# Reading a minibinder interface on DsbC

The target is the disulfide bond corrector protein DsbC from Bacteroidota, possibly a single domain of it: MKSIVLLSMLCSLIWSSVDAQILKPVKWSYAAKKTSATEATIFIKATMEKGWHIYSLDTPEGGPVGTSITFTPDRSYQLTGSVQQPKPASKLEKQFGVEVKYFENTVIFQQKIKLQETQASAKGEISFMVCSDQQCLPPSMIAFNVDIK

The starting binder has 94 residues: GWTEVRIEVKPKDRKTFFVAVEVLGRNVLIMVFYNKEDKEWGAMAWLMESKEEMKRIAAKLNEDDGDLEEVLFEITIDDSDNSVKAKAKKLKEN

This is the structural model for those sequences.
């Protein structure tokens, strides 16, 4: 008689309950690249799990929270223009009842800057909302800090 | 358990807005949005671990919320699975 099998099944059930409390379907990563002695580009990458999406920078008001990327002012650099994004997809999202502009899988946002010192760090905050077709997580605000080498 | 809480809010210009409330010792963040397909207000809700983070999110995302229109919510909290739901109700008329 294998009593060990019953204990293993109970432990697996307990483990599954704990894992269900942590849902982080978006990973953010960052890079910077100098394009000249005085110019650099900041790359901000979102990687989403299958079935999850975030919303574009130009998401209209009245629906989900659009992605917002804000840089902290700093003497070591100046922003050149606005944050750039690739072309988002569009759909009517039934859980909001509005048309949305969104990204899935991977998206890279870019900010060009003009360097005013030889060493700089670009700091800021990202606010975003991530949803599947069935649920949304609460809006999140995360900080970033990118060294420019 | 099930608990009904009524919250009066006055959203402006059918913009999405956020309500941060404490219900039965729990931090509840509610997103209120206008469903254009259904022509009625909708809501989503989350239990938040940090009261400070909840308030920061609501303050940041409600940038210019000076006046509110009346919207009623039914909030359901289930302690067994730590879940919350919010349902917008019809706006009251005078």
């Amino acid at each position: 008689m294998k009593s060990i099998v019953l204990l293993s099944m109970l432990c697996s059930l307990i483990w599954s309950s704990v894992d269900a409390q942590i849902l982080k379907p978006v990973k953010w990563s960052y890079a910077a690249k100098k394009t000249s002695a005085t110019e650099a580009t900041i790359f901000i990458k979102a990687t989403m799990e299958k079935g999850w999406h975030i919303y574009s920078l130009d998401t209209p008001e009245g629906g989900p929270v659009g992605t917002s990327i804000t840089f902290t002012p700093d003497r070591s650099y100046q922003l050149t223009g606005s944050v750039q994004q690739p072309k988002p997809a569009s759909k009517l999202e039934k859980q909001f009842g509005v048309e949305v502009k969104y990204f899935e899988n991977t998206v890279i946002f870019q900010q060009k800057i003009k360097l005013q010192e030889t060493q700089a760090s670009a700091k800021g905050e990202i606010s975003f909302m991530v949803c599947s077709d069935q649920q949304c997580l609460p809006p999140s605000m995360i900080a970033f800090n990118v060294d420019i080498k | 358990g099930w608990t009904e809480v009524r919250i009066e809010v006055k959203p402006k210009d059918r913009k999405t807005f956020f309500v941060a409330v404490e219900v039965l010792g729990r931090n509840v963040l509610i997103m209120v949005f206008y469903n254009k397909e259904d022509k009625e207000w909708g809501a989503m809700a989350w239990l938040m671990e940090s009261k400070e983070e909840m308030k920061r999110i609501a303050a940041k995302l409600n940038e210019d919320d000076g006046d509110l229109e009346e919207v009623l919510f039914e909030i359901t909290i289930d302690d067994s699975d730590n879940s919350v739901k919010a349902k917008a109700k019809k706006l009251k008329e005078n």

The site on the target includes a loop from Glu61 to Val65, a segment from Leu92 to Val98, and a stretch from Cys136 to Pro139, with Glu125, Met129 and Met141 nearby. The binder meets it with three strands, their loops and a helix.

All structures and binding outcomes here are predictions from modeled interfaces, not measurements. Each mutant is built on the running best and compared with it.

## Target Gly97, Met141 and the Cys136 stretch

The first mutant is p.Lys36Trp. In a binder loop, Lys36 rests against target Val98 and forms a main-chain hydrogen bond with target Gly97. Predicted affinity is essentially unchanged. Trp36 keeps both interactions, though binder Thr16 loses touch with target Gly62. A bond between backbones needs no particular side chain, which probably explains the tolerance.

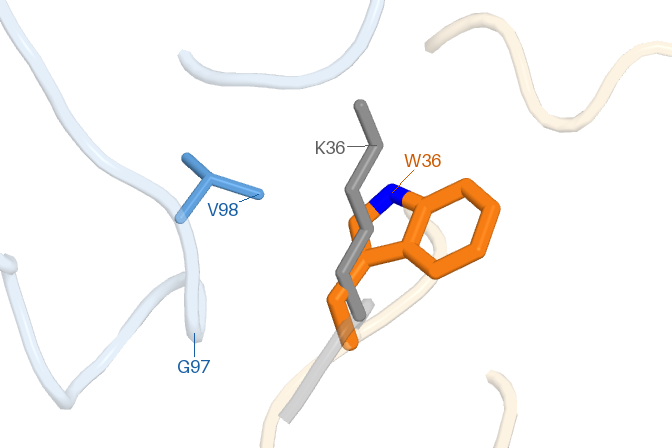
The p.Lys36Trp edit beside target Gly97 and Val98, with the old side chain gray, the new one orange and target residues blue. Dashes in these pictures mark polar contacts in a single prediction; the discussion ignores those that don't recur across predictions.

On the binder helix, p.Glu53Lys reverses the charge of a residue that only grazes target Met141. The predicted effect is neutral. Lys53 makes no lasting target contact, so this position seems too peripheral for its charge to matter.

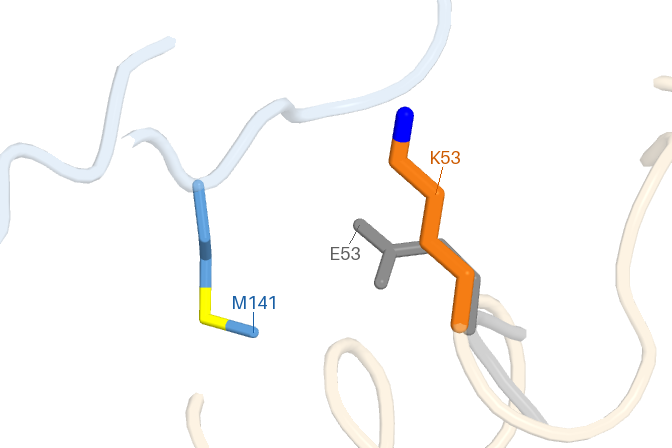
The p.Glu53Lys edit near target Met141.

Next is p.Trp46Asp, in binder strand 4. Trp46 lies against target Met129, Cys136, Leu137, Pro138 and Pro139, and hydrogen-bonds to the Cys136 backbone. Predicted affinity falls steeply. Asp46 reaches only Pro138, and binder Thr16 also loses its bond to target Gly62. An indole offers a broad nonpolar face together with an NH donor. A small carboxylate supplies neither and is likely costly to bury here.

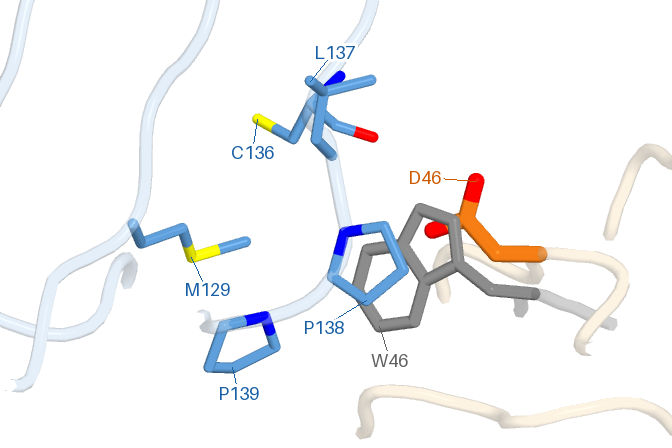
The p.Trp46Asp edit with target Met129 and Cys136 through Pro139.

## Loop and helix contacts along the rim

Two binder loop edits come together in p.Arg14Ser and p.Met48Leu. Arg14 brushes target Gly62, while Met48 sits against target Pro138. Predicted binding holds steady. Ser14 and Leu48 make the same contacts, suggesting that leucine is an adequate nonpolar substitute and that Arg14 contributes little in this pose.

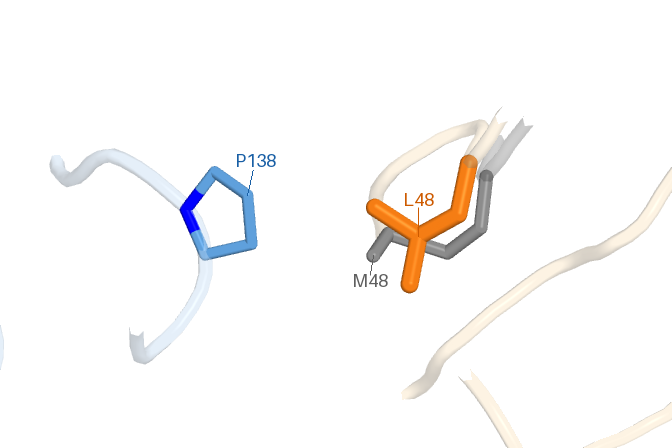
The p.Met48Leu edit beside target Pro138, with the old binder overlaid on the new pose.

With p.Lys15Tyr, the binder gives up a loop lysine that lies against target Glu61 and forms a salt bridge with it. There is no appreciable predicted effect. The pose shifts: Tyr15 contacts Glu61, the binder backbone at positions 15 and 16 hydrogen-bonds to it, and binder Arg14 moves against it. Thr16 loses its bond to target Gly62. The new contacts may compensate for the missing charge pair.

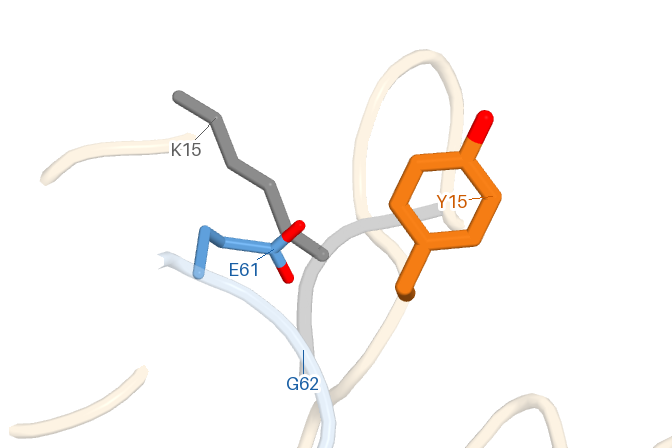
The p.Lys15Tyr edit near target Glu61 and Gly62, with the old binder overlaid on the new pose.

The helix edit p.Arg56Met replaces a binder residue that pairs with target Glu125 and leans on target Met141. Predicted affinity stays about level. Met56 keeps the Met141 contact without the salt bridge. Exposed ion pairs compete with water, so this one may be worth little.

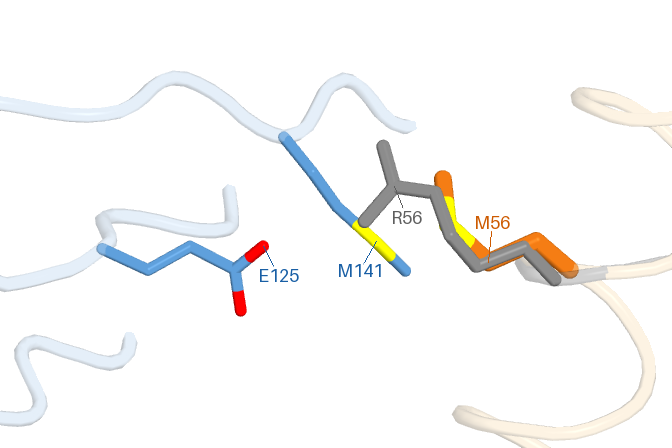
The p.Arg56Met edit with target Glu125 and Met141.

The next mutant combines p.Lys36Glu with p.Ile57Phe. Binder Lys36 engages target Gly97 and Val98, and Ile57, on the helix, covers target Pro139 and Met141. The predicted effect is negligible. Both replacements preserve those contacts, consistent with a backbone role at 36 and room for a ring at 57. Elsewhere, binder Lys15 trades its salt bridge with target Glu61 for a bond from its own backbone.

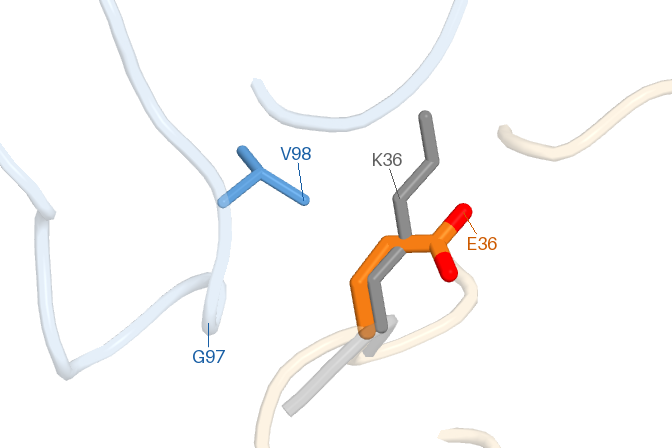
The p.Lys36Glu edit beside target Gly97 and Val98.

## Around target Val65 and Pro139

Consider p.Phe18Tyr with p.Met48Phe. From binder strand 2, Phe18 touches target Val65 and Pro139, while Met48 touches target Pro138. The pair is predicted to impair binding. Phe48 still meets Pro138, but Tyr18 loses Val65. Binder Ile57 also loses Pro139, and the Lys15 salt bridge disappears. The added hydroxyl may suit this nonpolar patch poorly, or the ring at 48 may disturb the fit. The mutant cannot separate these possibilities.

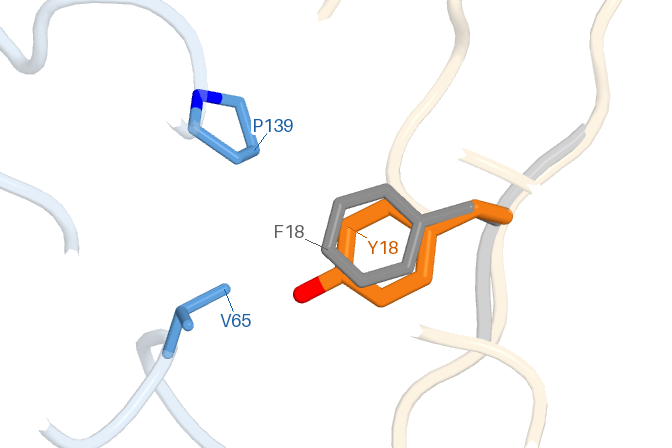
The p.Phe18Tyr edit with target Val65 and Pro139, with the old binder overlaid on the new pose.

Both p.Ile57Lys and p.Leu61Ala alter the binder helix. Ile57 contacts target Pro139 and Met141, and Leu61 contacts target Val65 and Pro139. Predicted affinity hardly moves. In a shifted pose, Lys57 hydrogen-bonds to the Pro139 backbone, Ala61 makes no stable contact, and binder Arg56 lets go of target Glu125 and Met141. Tolerance of these losses suggests that the helix's packing is negotiable, perhaps helped by the new bond.

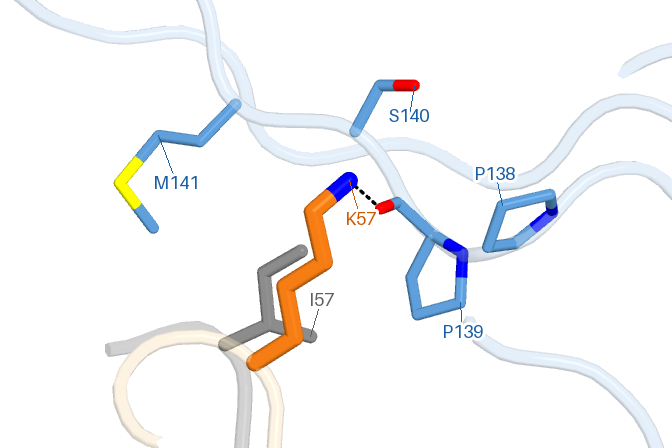
The p.Ile57Lys edit beside target Pro138, Pro139, Ser140 and Met141.

Now p.Tyr34Arg accompanies p.Ile57Met. Tyr34, in binder strand 3, lightly touches target Gly62, Phe96 and Val98, while Ile57 rests on target Pro139 and Met141. The predicted effect is negative. Met57 retains its partners, but Arg34 only skims Gly62, and binder Lys36 loses both Gly97 and Val98. Since position 57 has accepted other residues, the likelier cause is loss of a tyrosine that helps position the neighboring loop, although that edit is not tested alone.

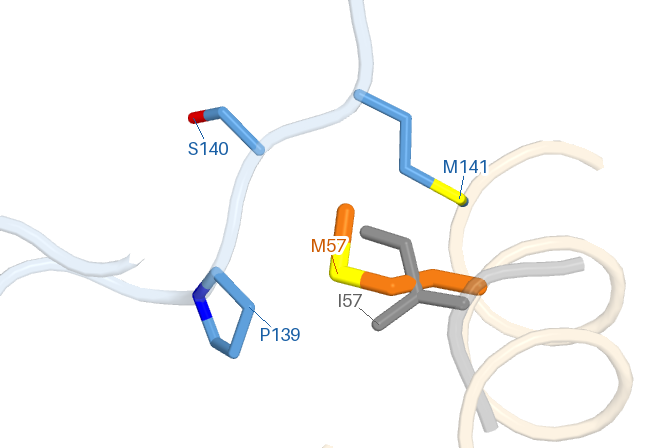
The p.Ile57Met edit near target Pro139, Ser140 and Met141.

Another mutant pairs p.Thr16His with p.Met48Val. Thr16, in binder strand 2, nestles against target Gly62 and hydrogen-bonds to the backbones of Gly62 and Gly63. Met48 contacts target Pro138. Predicted affinity falls. The pose moves, with His16 touching Gly62 and Val65 but bonding only to Gly63, and Val48 no longer holding Pro138. Histidine may be too bulky for the glycine loop, or valine too short for the proline. The missing Gly62 bond is a weak explanation, since neutral mutants lose it too.

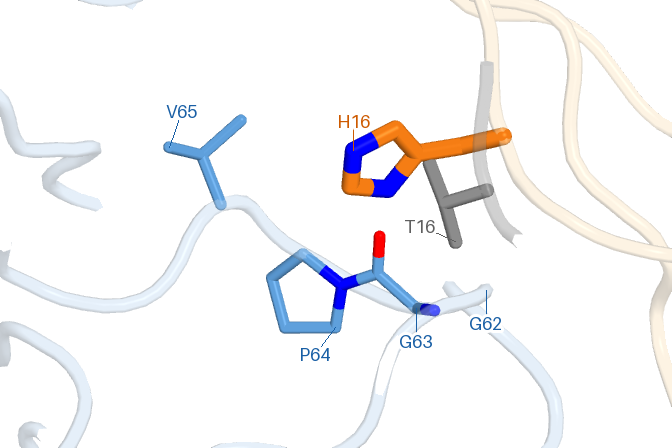
The p.Thr16His edit against target Gly62, Gly63, Pro64 and Val65.

## The binder framework and its contact face

In binder strand 6, p.Ser83Gly changes a residue with no persistent target contact. This edit is predicted to improve binding, and the mutant becomes the running best. Gly83 does not engage the target either. Instead, binder Arg14 takes over the salt bridge to target Glu61 from Lys15, which now bonds to Glu61 through its backbone. Glycine's conformational freedom may let the binder settle differently, but the contacts do not establish a cause.

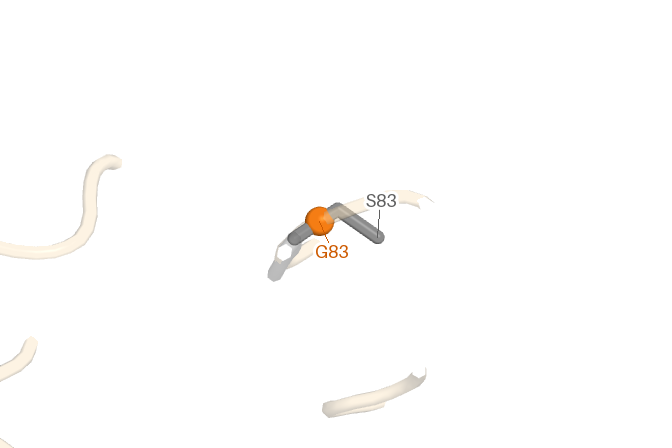
The p.Ser83Gly edit, with the old binder overlaid on the new pose and no target residue close enough to draw.

On that Gly83 background come p.Leu29Trp and p.Met44Leu. Leu29, in binder strand 3, just reaches target Pro138 and Pro139. Met44, in strand 4, lies against target Gln95, Phe96 and Cys136. The predicted effect on binding is negative. Trp29 finds no steady partner, Leu44 loses Gln95, and binder Arg14 loses its salt bridge. Branched leucine may fit less well than flexible methionine, or tryptophan may crowd the binder's own sheet.

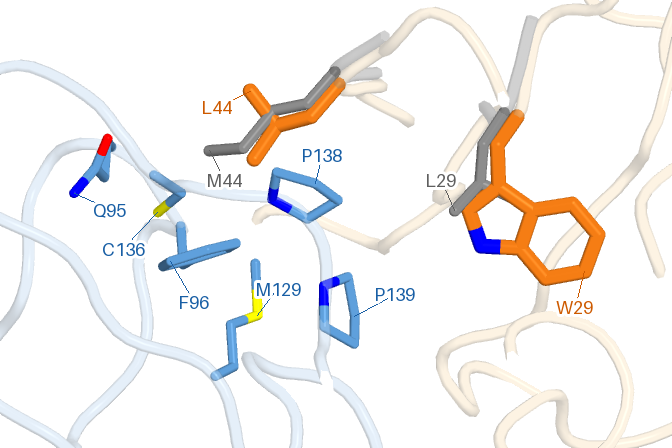
The p.Met44Leu and p.Leu29Trp edits with target Gln95, Phe96, Met129, Cys136, Pro138 and Pro139.

The edits p.Lys36His and p.Lys60Trp replace two binder lysines. Lys36 meets target Gly97 and Val98, and the helix residue Lys60 touches target Met141. Together they are predicted to impair binding. His36 keeps its contacts and Trp60 adds target Ser127, yet binder Arg14 detaches from target Glu61. Given the earlier tolerance at 36, bulk at 60 is the more plausible cause, though it is not isolated. Touching more of the target does not guarantee a better fit.

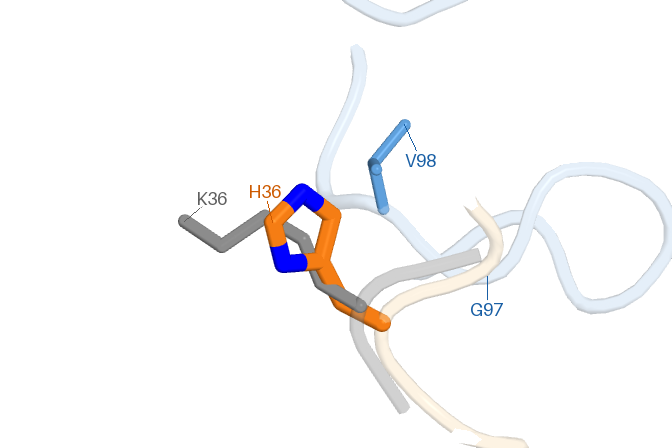
The p.Lys36His edit beside target Gly97 and Val98.

With p.Asp64Gly and p.Asp79Ile, the binder loses an aspartate in a loop and another in strand 5, neither in steady contact with the target. Predicted affinity rises, so both edits join Gly83 in the running best. The new residues also stay clear of the target. Binder Thr16 regains its bond to target Gly62, while the backbone bonds from positions 15 and 16 to Glu61 disappear. Glycine often suits turns and isoleucine favors strands, so a better-supported fold is plausible, but neither edit can be credited alone.

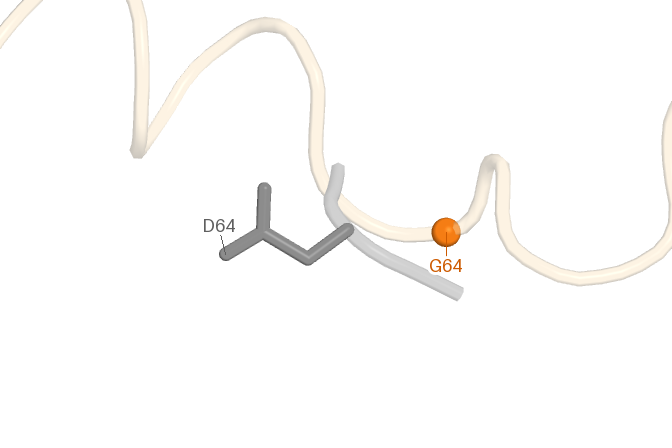
The p.Asp64Gly edit, with the old binder overlaid on the new pose and no target residue near enough to show.

That design then receives p.Arg14Glu and p.Leu61Gln. Binder Arg14 forms the salt bridge with target Glu61, and binder Leu61 covers target Val65 and Pro139. Predicted affinity drops. Glu14 merely brushes target Gly62, while Gln61 keeps Val65, loses Pro139 and hydrogen-bonds to target Ser127. Serine at 14 and alanine at 61 were tolerated in earlier backgrounds, so repulsion from target Glu61, or a polar amide beside a nonpolar patch, may matter more than the lost contacts.

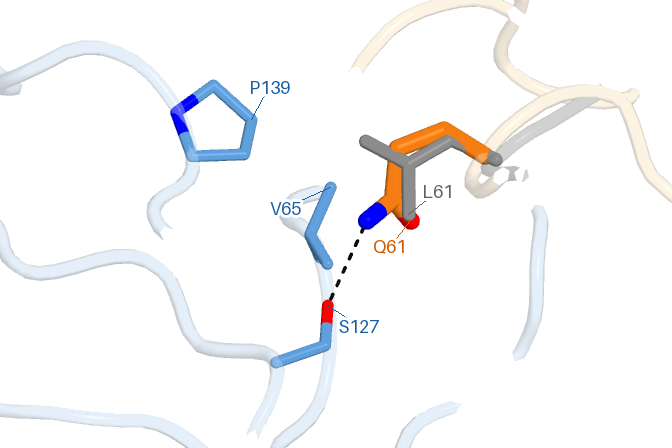
The p.Leu61Gln edit with target Val65, Ser127 and Pro139.

## What the DsbC surface asks of a binder

The overall best carries p.Asp64Gly, p.Asp79Ile and p.Ser83Gly. Its modeled interface is confident, and it is predicted to bind far better than the start.

Its sequence is: GWTEVRIEVKPKDRKTFFVAVEVLGRNVLIMVFYNKEDKEWGAMAWLMESKEEMKRIAAKLNEGDGDLEEVLFEITIDISDNGVKAKAKKLKEN

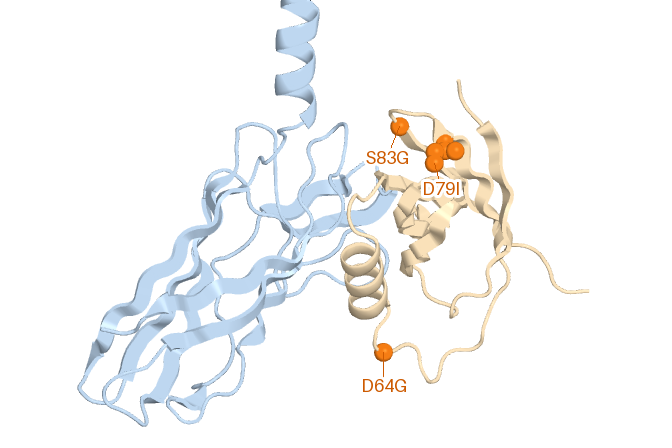
The whole final complex, with the target pale blue, the binder pale orange and side chains that differ from the start as orange spheres.

The predictions most clearly favor keeping binder Trp46, a large aromatic donor, against the target's Cys136 to Pro139 stretch. Binder Met31, Phe33, Asn35 and Met44 surround target Phe96, though the first three are untested. Paired edits more tentatively favor nonpolar Phe18 at target Val65 and Pro139, flexible Met44, methionine or leucine at 48, and Tyr34 beside the loop.

At the edges, the models favor small, polar Thr16 against the target's glycine loop, a basic residue near target Glu61, and backbone pairing of binder residues 36 and 37 with target Gly97. Side chains at binder positions 15, 36, 53, 56 and 57 appear adaptable.

The clearest thing to avoid is a small acid at 46. Extra bulk at 16, 29 or 60, an acid at 14 and glutamine at 61 are also suspect, on paired evidence only. Both predicted gains come from edits outside the contact face, so the predictions favor preserving that face while refining the framework behind it.